Exploring antibody replacements against an Immunity protein 35 domain

The target is an Immunity protein 35 domain-containing protein from Cytophagales, possibly just one domain of it. Its binding site spans helices, loops and strands, and mixes charged with nonpolar side chains.

Target sequence: MLTQEQAQVIALTFITNLAQQANRQYVILEDKIIEKPYAWVFPFNTREYAETGNIRAMVLGTGPIVVNRQTGAALMAPPMPIQQYLAQYEAALSPNPNLSEE

The binder is an antibody Fv with a heavy chain (HC) and a light chain (LC), each numbered sequentially rather than by an antibody scheme.

Starting design: VH: QVQLVQSGAEVKKPGASVKVSCKASGYTFTRHDTNWVRQAPGQGLEWMGWIDPSLRRINYAQKVQGRVTMTADTSTSTAYMDLRSLRSDDTAVYYCAREPEYPGKKKKKSIDVWGQGTTVTVSS VL: DIVMTQTPLSLSVTPGQPASISCKSSQSLLNYLDDTYLYWYLQKPGQPPQLLIYEVSNRASGVPDRFSGSGSGTDFTLKISRVEAEDVGIYYCMQLNSDSPTFGQGTKVEIK

Predicted structure:
Amino acid sequence: MLTQEQAQVIALTFITNLAQQANRQYVILEDKIIEKPYAWVFPFNTREYAETGNIRAMVLGTGPIVVNRQTGAALMAPPMPIQQYLAQYEAALSPNPNLSEE
Amino acid sequence: QVQLVQSGAEVKKPGASVKVSCKASGYTFTRHDTNWVRQAPGQGLEWMGWIDPSLRRINYAQKVQGRVTMTADTSTSTAYMDLRSLRSDDTAVYYCAREPEYPGKKKKKSIDVWGQGTTVTVSS
Amino acid sequence: DIVMTQTPLSLSVTPGQPASISCKSSQSLLNYLDDTYLYWYLQKPGQPPQLLIYEVSNRASGVPDRFSGSGSGTDFTLKISRVEAEDVGIYYCMQLNSDSPTFGQGTKVEIK
Repeated sequence: MLTQEQAQVIALTFITNLAQQANRQYVILEDKIIEKPYAWVFPFNTREYAETGNIRAMVLGTGPIVVNRQTGAALMAPPMPIQQYLAQYEAALSPNPNLSEE
Repeated sequence: QVQLVQSGAEVKKPGASVKVSCKASGYTFTRHDTNWVRQAPGQGLEWMGWIDPSLRRINYAQKVQGRVTMTADTSTSTAYMDLRSLRSDDTAVYYCAREPEYPGKKKKKSIDVWGQGTTVTVSS
Repeated sequence: DIVMTQTPLSLSVTPGQPASISCKSSQSLLNYLDDTYLYWYLQKPGQPPQLLIYEVSNRASGVPDRFSGSGSGTDFTLKISRVEAEDVGIYYCMQLNSDSPTFGQGTKVEIK
């Protein structure tokens, strides 16, 4: 099971690659990190938004980086409310009986 | 004191243009978006566009796209709205407004600042 | 554009009585960060609009505590617990969740 620190390195790598492709500066929104039994969730946006709160500096069409705690697999969620997406993400997982019960 | 002061009333004929100014004082002009909102007589508020002077981003309402130009002069802390090809249904009070302060990680109460309004009358 | 629909459009209130104004958006105003940029303004007669409530439920500086905002998703409410004469005017909701801010039609509040 990945710690937050381990999962955050994966998420930082992910958003660094996105930032280079988009020619932008992305940062993890530290105060919005979510821990779930199945995943670490790392919302991100532009450095300007994170530093100023100016909603005009937000990029649209992004979602958080979701890192599977067991596997380390990472994806960028679609741009929808986090709790709604996480319900879909959890429902789509094949439960591992060895992790969930034992 | 935080303030937006607009230019005076204008009377125009159809087909003419109008340029309304909005001078900011008491805050850092380049750190806030400036919006333009109009209100026809007896009607509600209609957003026309915004300009972000620090990032040089602009967005116009679809209804006025192609007829409006919004600019800013950071050296004088003044925003401008130029509306062309005026029609009688452009008769309105035109407001500039600073967007409410965005919450950062620090506790803030939002302060919203509107100009006094500029009456533009379009009549033949 | 996100359409903001207010009800009622006009409201006549006995002084000291409560008032309630509904604002409904054509799509959810809950973003991927679970933030909602929904605002309420009051335009008193002959004045520019003034901010009352920011981000659904937070009172702007100097706004009395008889004003409160609530709601989520597509449904939002402004309440005035005891209407006073100085509360007369037109109330607007407005959203900043999109790049194209939009206002509700306005609700005129009068004293009867």

All structures and binding effects here are computed, and only experiments could confirm them. Each mutant is built on the best design so far and compared with it.

The first mutant is HC E99W/LC L30P/LC D35F. HC E99 and LC D35 form salt bridges with target R56 and K32, respectively, and LC L30 rests against target P81. Predicted affinity is much lower, and no reliable binding pose emerges. Losing the charge pairs may contribute, as may a proline that restricts the loop, but the effects cannot be separated.

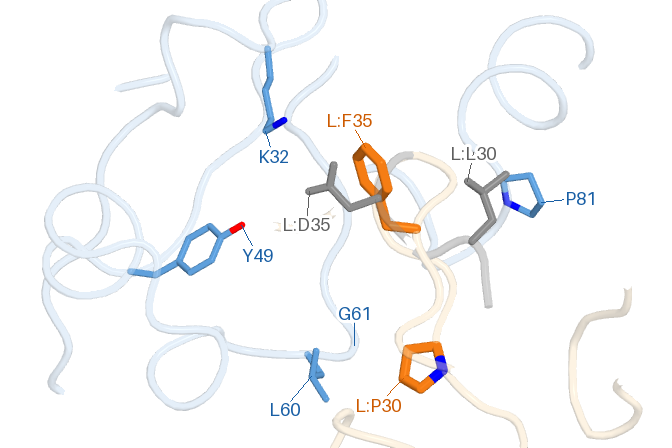
LC D35F and L30P near target K32, Y49 and P81, with old side chains in gray, new ones in orange and target residues in blue. Each close-up shows one of several predicted models, with close polar atoms joined by dashes; the text follows the consensus of the predictions, so the two can differ.

Next comes HC N35W/LC L33S. HC N35 only grazes target R56, while LC L33 nestles among target L29, K32, P43 and Y49. The pair is predicted to impair binding severely, leaving the pose uncertain. Serine is probably too small and polar for leucine's patch, and tryptophan may crowd its neighbors.

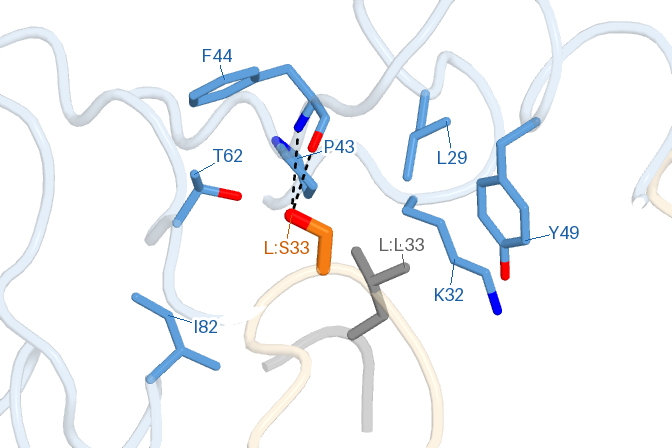
LC L33S beside target L29, K32, P43 and Y49.

In HC P103T/LC Y32R, the proline has no steady target contact. The tyrosine hydrogen-bonds to target N45 and the F44 backbone, and lies against G63, P64 and P79. This mutant is predicted to be very harmful and has no dependable pose. A charged arginine may suit that largely nonpolar surface poorly.

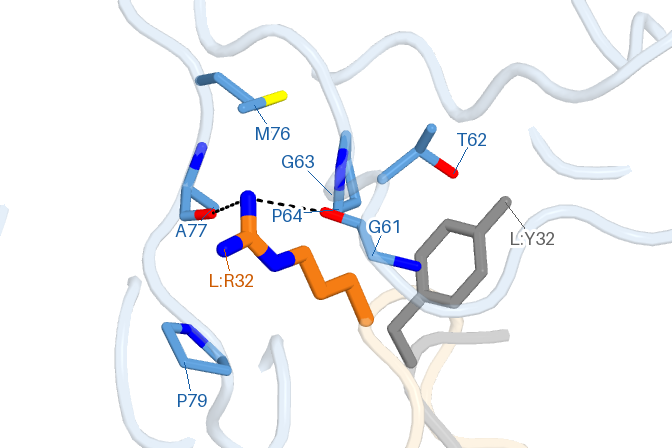
LC Y32R with target G63, P64 and P79.

LC L30V/N31K/L33Q changes three CDR-L1 residues: L30 on target P81, N31 at the fringe of target M58 and P81, and L33 in its patch around target L29. Predicted affinity falls sharply, and the model cannot place the antibody with confidence. Polar glutamine in place of leucine is one plausible cause.

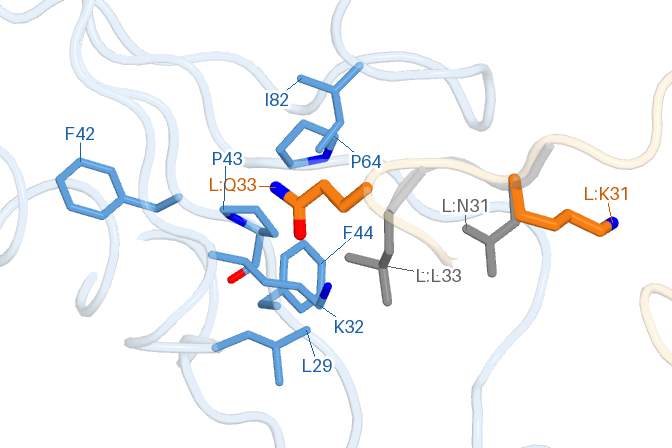
LC L33Q and N31K, overlaid on the earlier pose, near target L29, K32 and P43.

HC Y102L/LC D34P replaces a tyrosine lying against target G53 and N54 and an aspartate that brushes target P81, I82 and Q83. The predicted result is much weaker binding, with no clear pose. Leucine lacks a flat ring, and proline could distort CDR-L1.

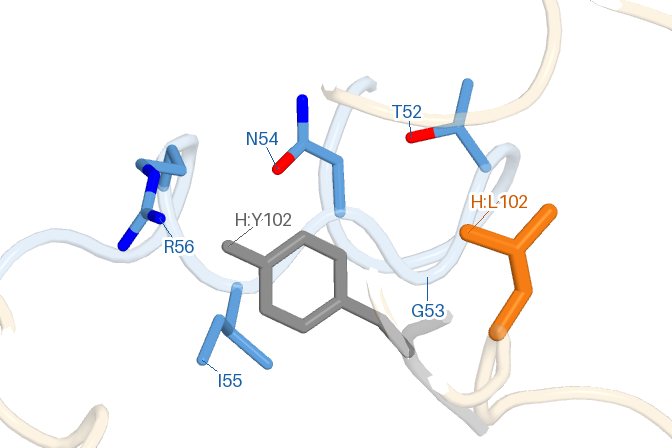
HC Y102L beside target G53, N54 and I55.

HC W50Y/LC L33W alters the tryptophan against target R56 and, again, the leucine near target L29. Predicted affinity is lower, and the pose is unresolved. Tyrosine may cover the arginine less well, while tryptophan may be too bulky for leucine's place.

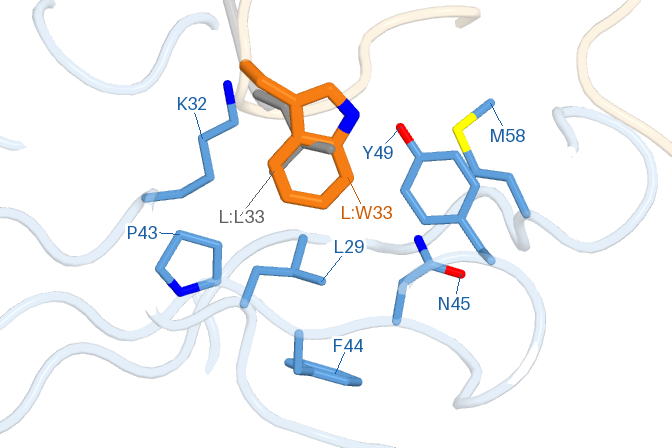
LC L33W among target L29, K32, P43 and Y49.

The next mutant is HC W50E/LC Y32I/LC D99G. HC W50 contacts target R56, LC D99 scarcely reaches it, and LC Y32 holds its hydrogen bonds to target F44 and N45. The combination is predicted to impair binding greatly and gives no trustworthy pose. Glutamate could pair with arginine in principle, but may not make up for the broad tryptophan ring.

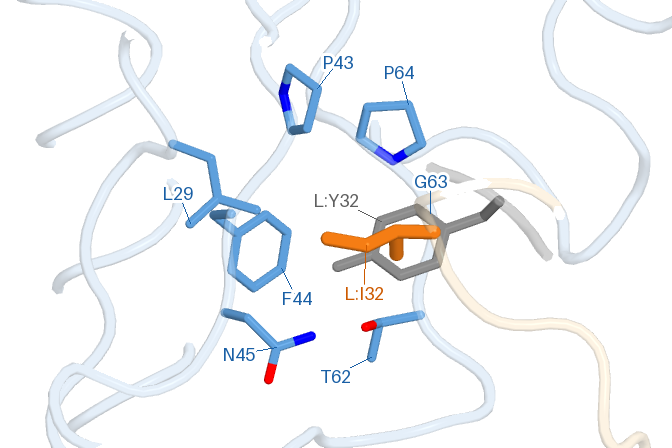
LC Y32I near target F44, N45 and P64.

LC Y32T/Y37F changes that same tyrosine along with LC Y37, which hydrogen-bonds to target Y49 and touches I55. Predicted affinity is far lower, with no settled pose. Both tyrosines' hydrogen bonds are presumably lost, perhaps with too little new packing in return.

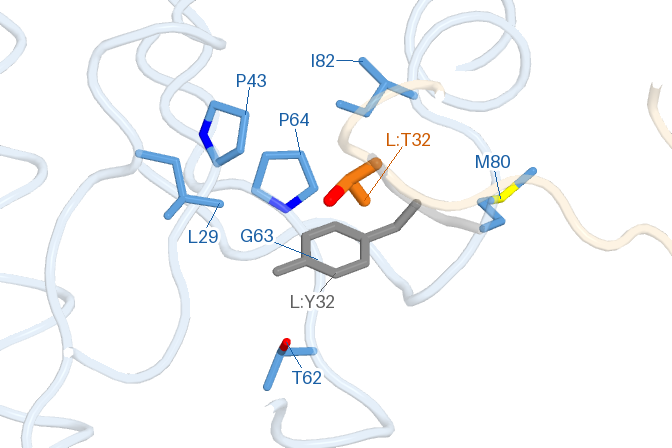
LC Y32T, overlaid on the earlier pose, near target P43, G63 and P64.

HC E101T/HC K106Y/LC Y32I combines two CDR-H3 positions that lack steady target contacts with the tyrosine bound to target F44 and N45. Predicted affinity is much higher, and this becomes the best design so far.

The pose shifts. LC I32 settles against target M58, L60, P79 and M80, a nonpolar surface that should suit isoleucine. HC T101 meets target T52 and N54, while HC Y106 only skims the target. HC D52 leaves the like-charged target E48 and hydrogen-bonds to N54, and HC Y102 gains a backbone hydrogen bond with target T52. Since LC Y32I also appeared in a much weaker prediction, its value seems to depend on the accompanying replacements.

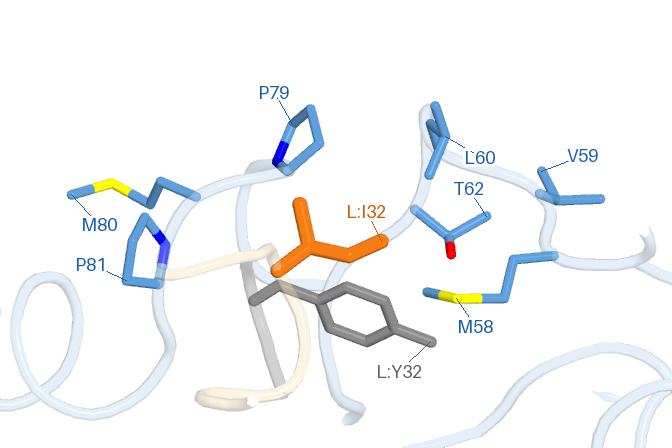
LC Y32I with target M58, L60, P79 and M80.

HC Y102H/HC G104T/LC Y37K follows. HC Y102 and G104 make backbone hydrogen bonds with target T52 and E51, respectively, and LC Y37 still contacts target Y49 and I55. The mutant is predicted to be very harmful, and its pose is unreliable. Glycine permits backbone shapes that threonine disfavors, which could disturb the pairing with the target.

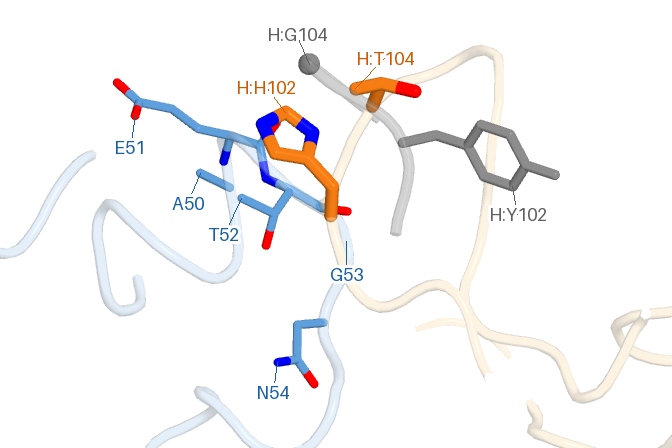
HC Y102H and G104T, overlaid on the earlier pose, beside target E51, T52 and G53.

In HC T101Y/HC P103D/LC D35T, HC T101 sits on target T52 and N54, HC P103 lightly touches target E51 and T52, and LC D35 pairs with target K32. Predicted affinity drops steeply, without a convincing pose. Likely liabilities include a bulky ring, a new negative charge near target E51 and the lost salt bridge.

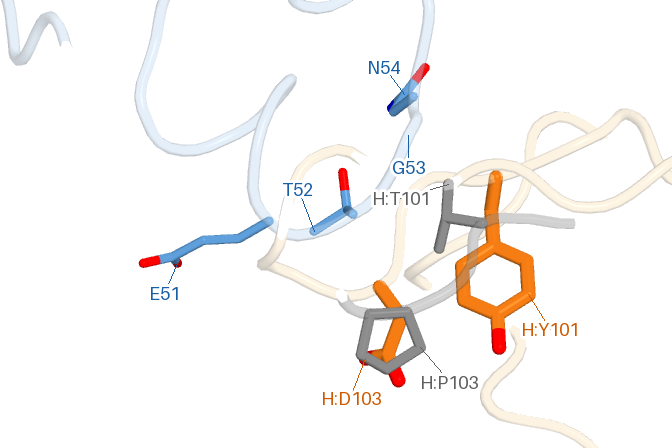
HC T101Y and P103D, overlaid on the earlier pose, near target E51, T52 and N54.

HC D52V/E99L/Y102H replaces an aspartate hydrogen-bonded to target N54, a glutamate paired with target R56 and a tyrosine whose backbone binds target T52. Together they are predicted to improve binding, and all are carried forward.

HC V52 now leans on target R56, and HC L99 has no steady contact. HC H102 lies against target Y49 and makes a backbone hydrogen bond with G53. The unchanged HC R31 gains salt bridges with target E48 and E51, which may offset the loss of those from HC E99 and D33 to target R56. So neither HC E99's charge nor HC Y102's tyrosine appears essential, although no single replacement can take the credit.

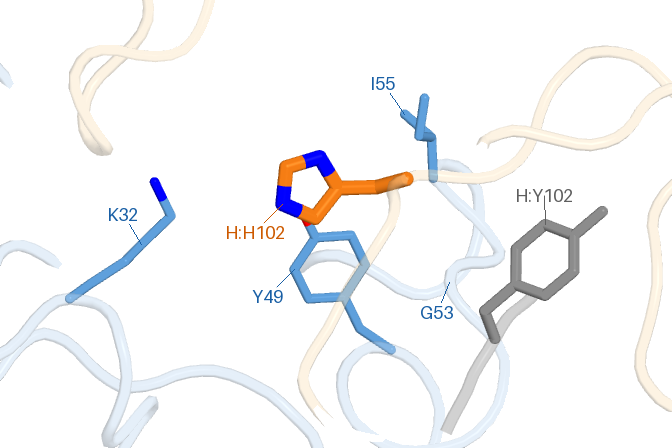
HC Y102H near target Y49, G53 and I55, with the old binder overlaid on the new pose.

LC L33T/D35T/S98R changes the leucine on target L29, the aspartate paired with target K32 and a serine whose backbone hydrogen-bonds to target R56. Binding is predicted to be much weaker, and no firm pose is found. Besides giving up packing and a salt bridge, the mutant may suffer repulsion between its new arginine and target R56.

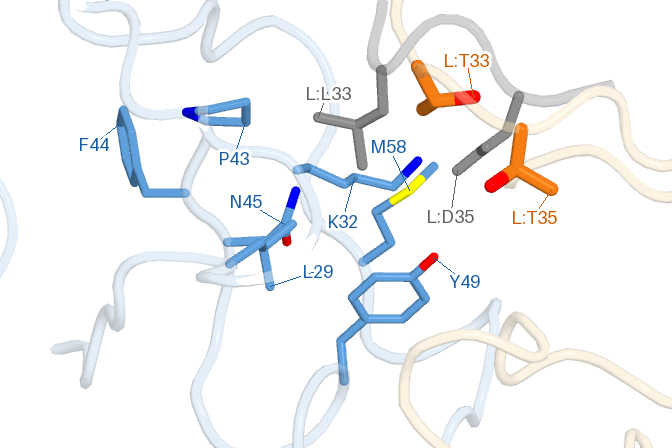
LC L33T and D35T, overlaid on the earlier pose, near target L29, K32 and Y49.

HC D33R/LC L33F acts on an aspartate against target R56 and the leucine against target L29. Predicted affinity is far lower, with the pose in doubt. The charge reversal probably repels target R56, and phenylalanine may fit less well than leucine.

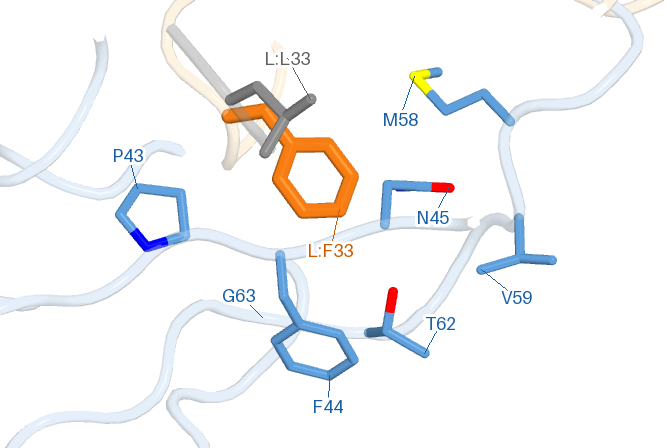
LC L33F, overlaid on the earlier pose, near target P43, F44 and M58.

In LC Y37K/N97L, the tyrosine hydrogen-bonds to target Y49 and touches I55 and M58, while the asparagine has no steady contact. The pair is predicted to be helpful and is kept. LC K37 makes only glancing contact with target I55, and LC L97 has no steady partner. LC I32 picks up packing against target M58, while LC L96 loses a backbone hydrogen bond to target R56. These contacts do not explain the gain well, and LC Y37K was earlier part of a mutant predicted to be very harmful.

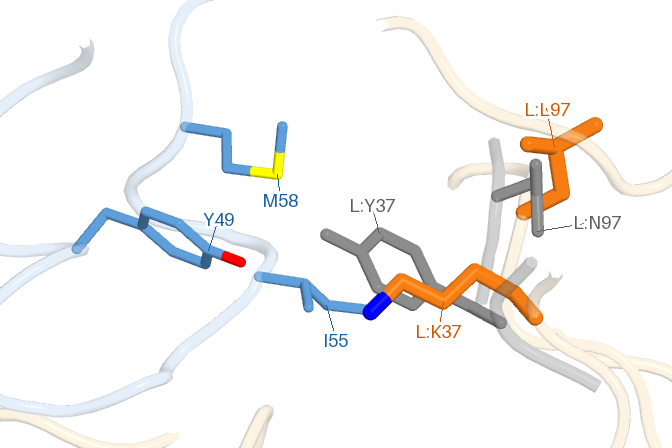
LC Y37K and N97L, with target Y49, I55 and M58.

This last mutant is the best overall, with a confidently modelled interface and much higher predicted affinity than the start. It carries HC D52V/E99L/E101T/Y102H/K106Y and LC Y32I/Y37K/N97L.

Final design: VH: QVQLVQSGAEVKKPGASVKVSCKASGYTFTRHDTNWVRQAPGQGLEWMGWIVPSLRRINYAQKVQGRVTMTADTSTSTAYMDLRSLRSDDTAVYYCARLPTHPGKYKKKSIDVWGQGTTVTVSS VL: DIVMTQTPLSLSVTPGQPASISCKSSQSLLNILDDTKLYWYLQKPGQPPQLLIYEVSNRASGVPDRFSGSGSGTDFTLKISRVEAEDVGIYYCMQLLSDSPTFGQGTKVEIK

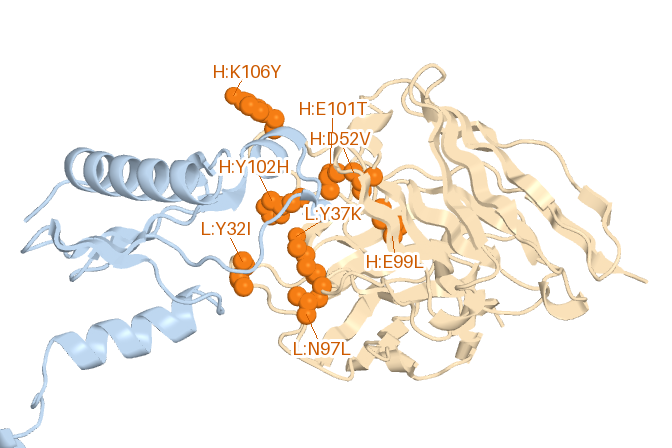
The whole final complex, with the target in pale blue, the binder in pale orange and side chains that differ from the start as orange spheres.

The predictions favor a binder that surrounds target R56, with tryptophan at HC 50, aliphatic side chains at HC 52 and 55, and aspartate at LC 99. They also favor arginine at HC 31 facing target E48 and E51, and aspartate at LC 35 facing target K32. In CDR-H3, a small threonine at HC 101 and histidine at HC 102 fit along target G53 and Y49. CDR-L1 supplies much of the nonpolar contact: LC L30 on target P81, LC I32 on target M58, L60, P79 and M80, and LC L33 on target L29 and its neighbors.

The predictions argue against replacing LC L33, LC D35 or HC W50, putting proline at LC 30 or 34, and adding positive charge near target R56 or negative charge near target E51. These cautions are inferences, because every mutant changes several residues. LC Y32I, HC Y102H and LC Y37K each appear in both stronger and weaker predicted binders, so they are best judged together with the replacements around them.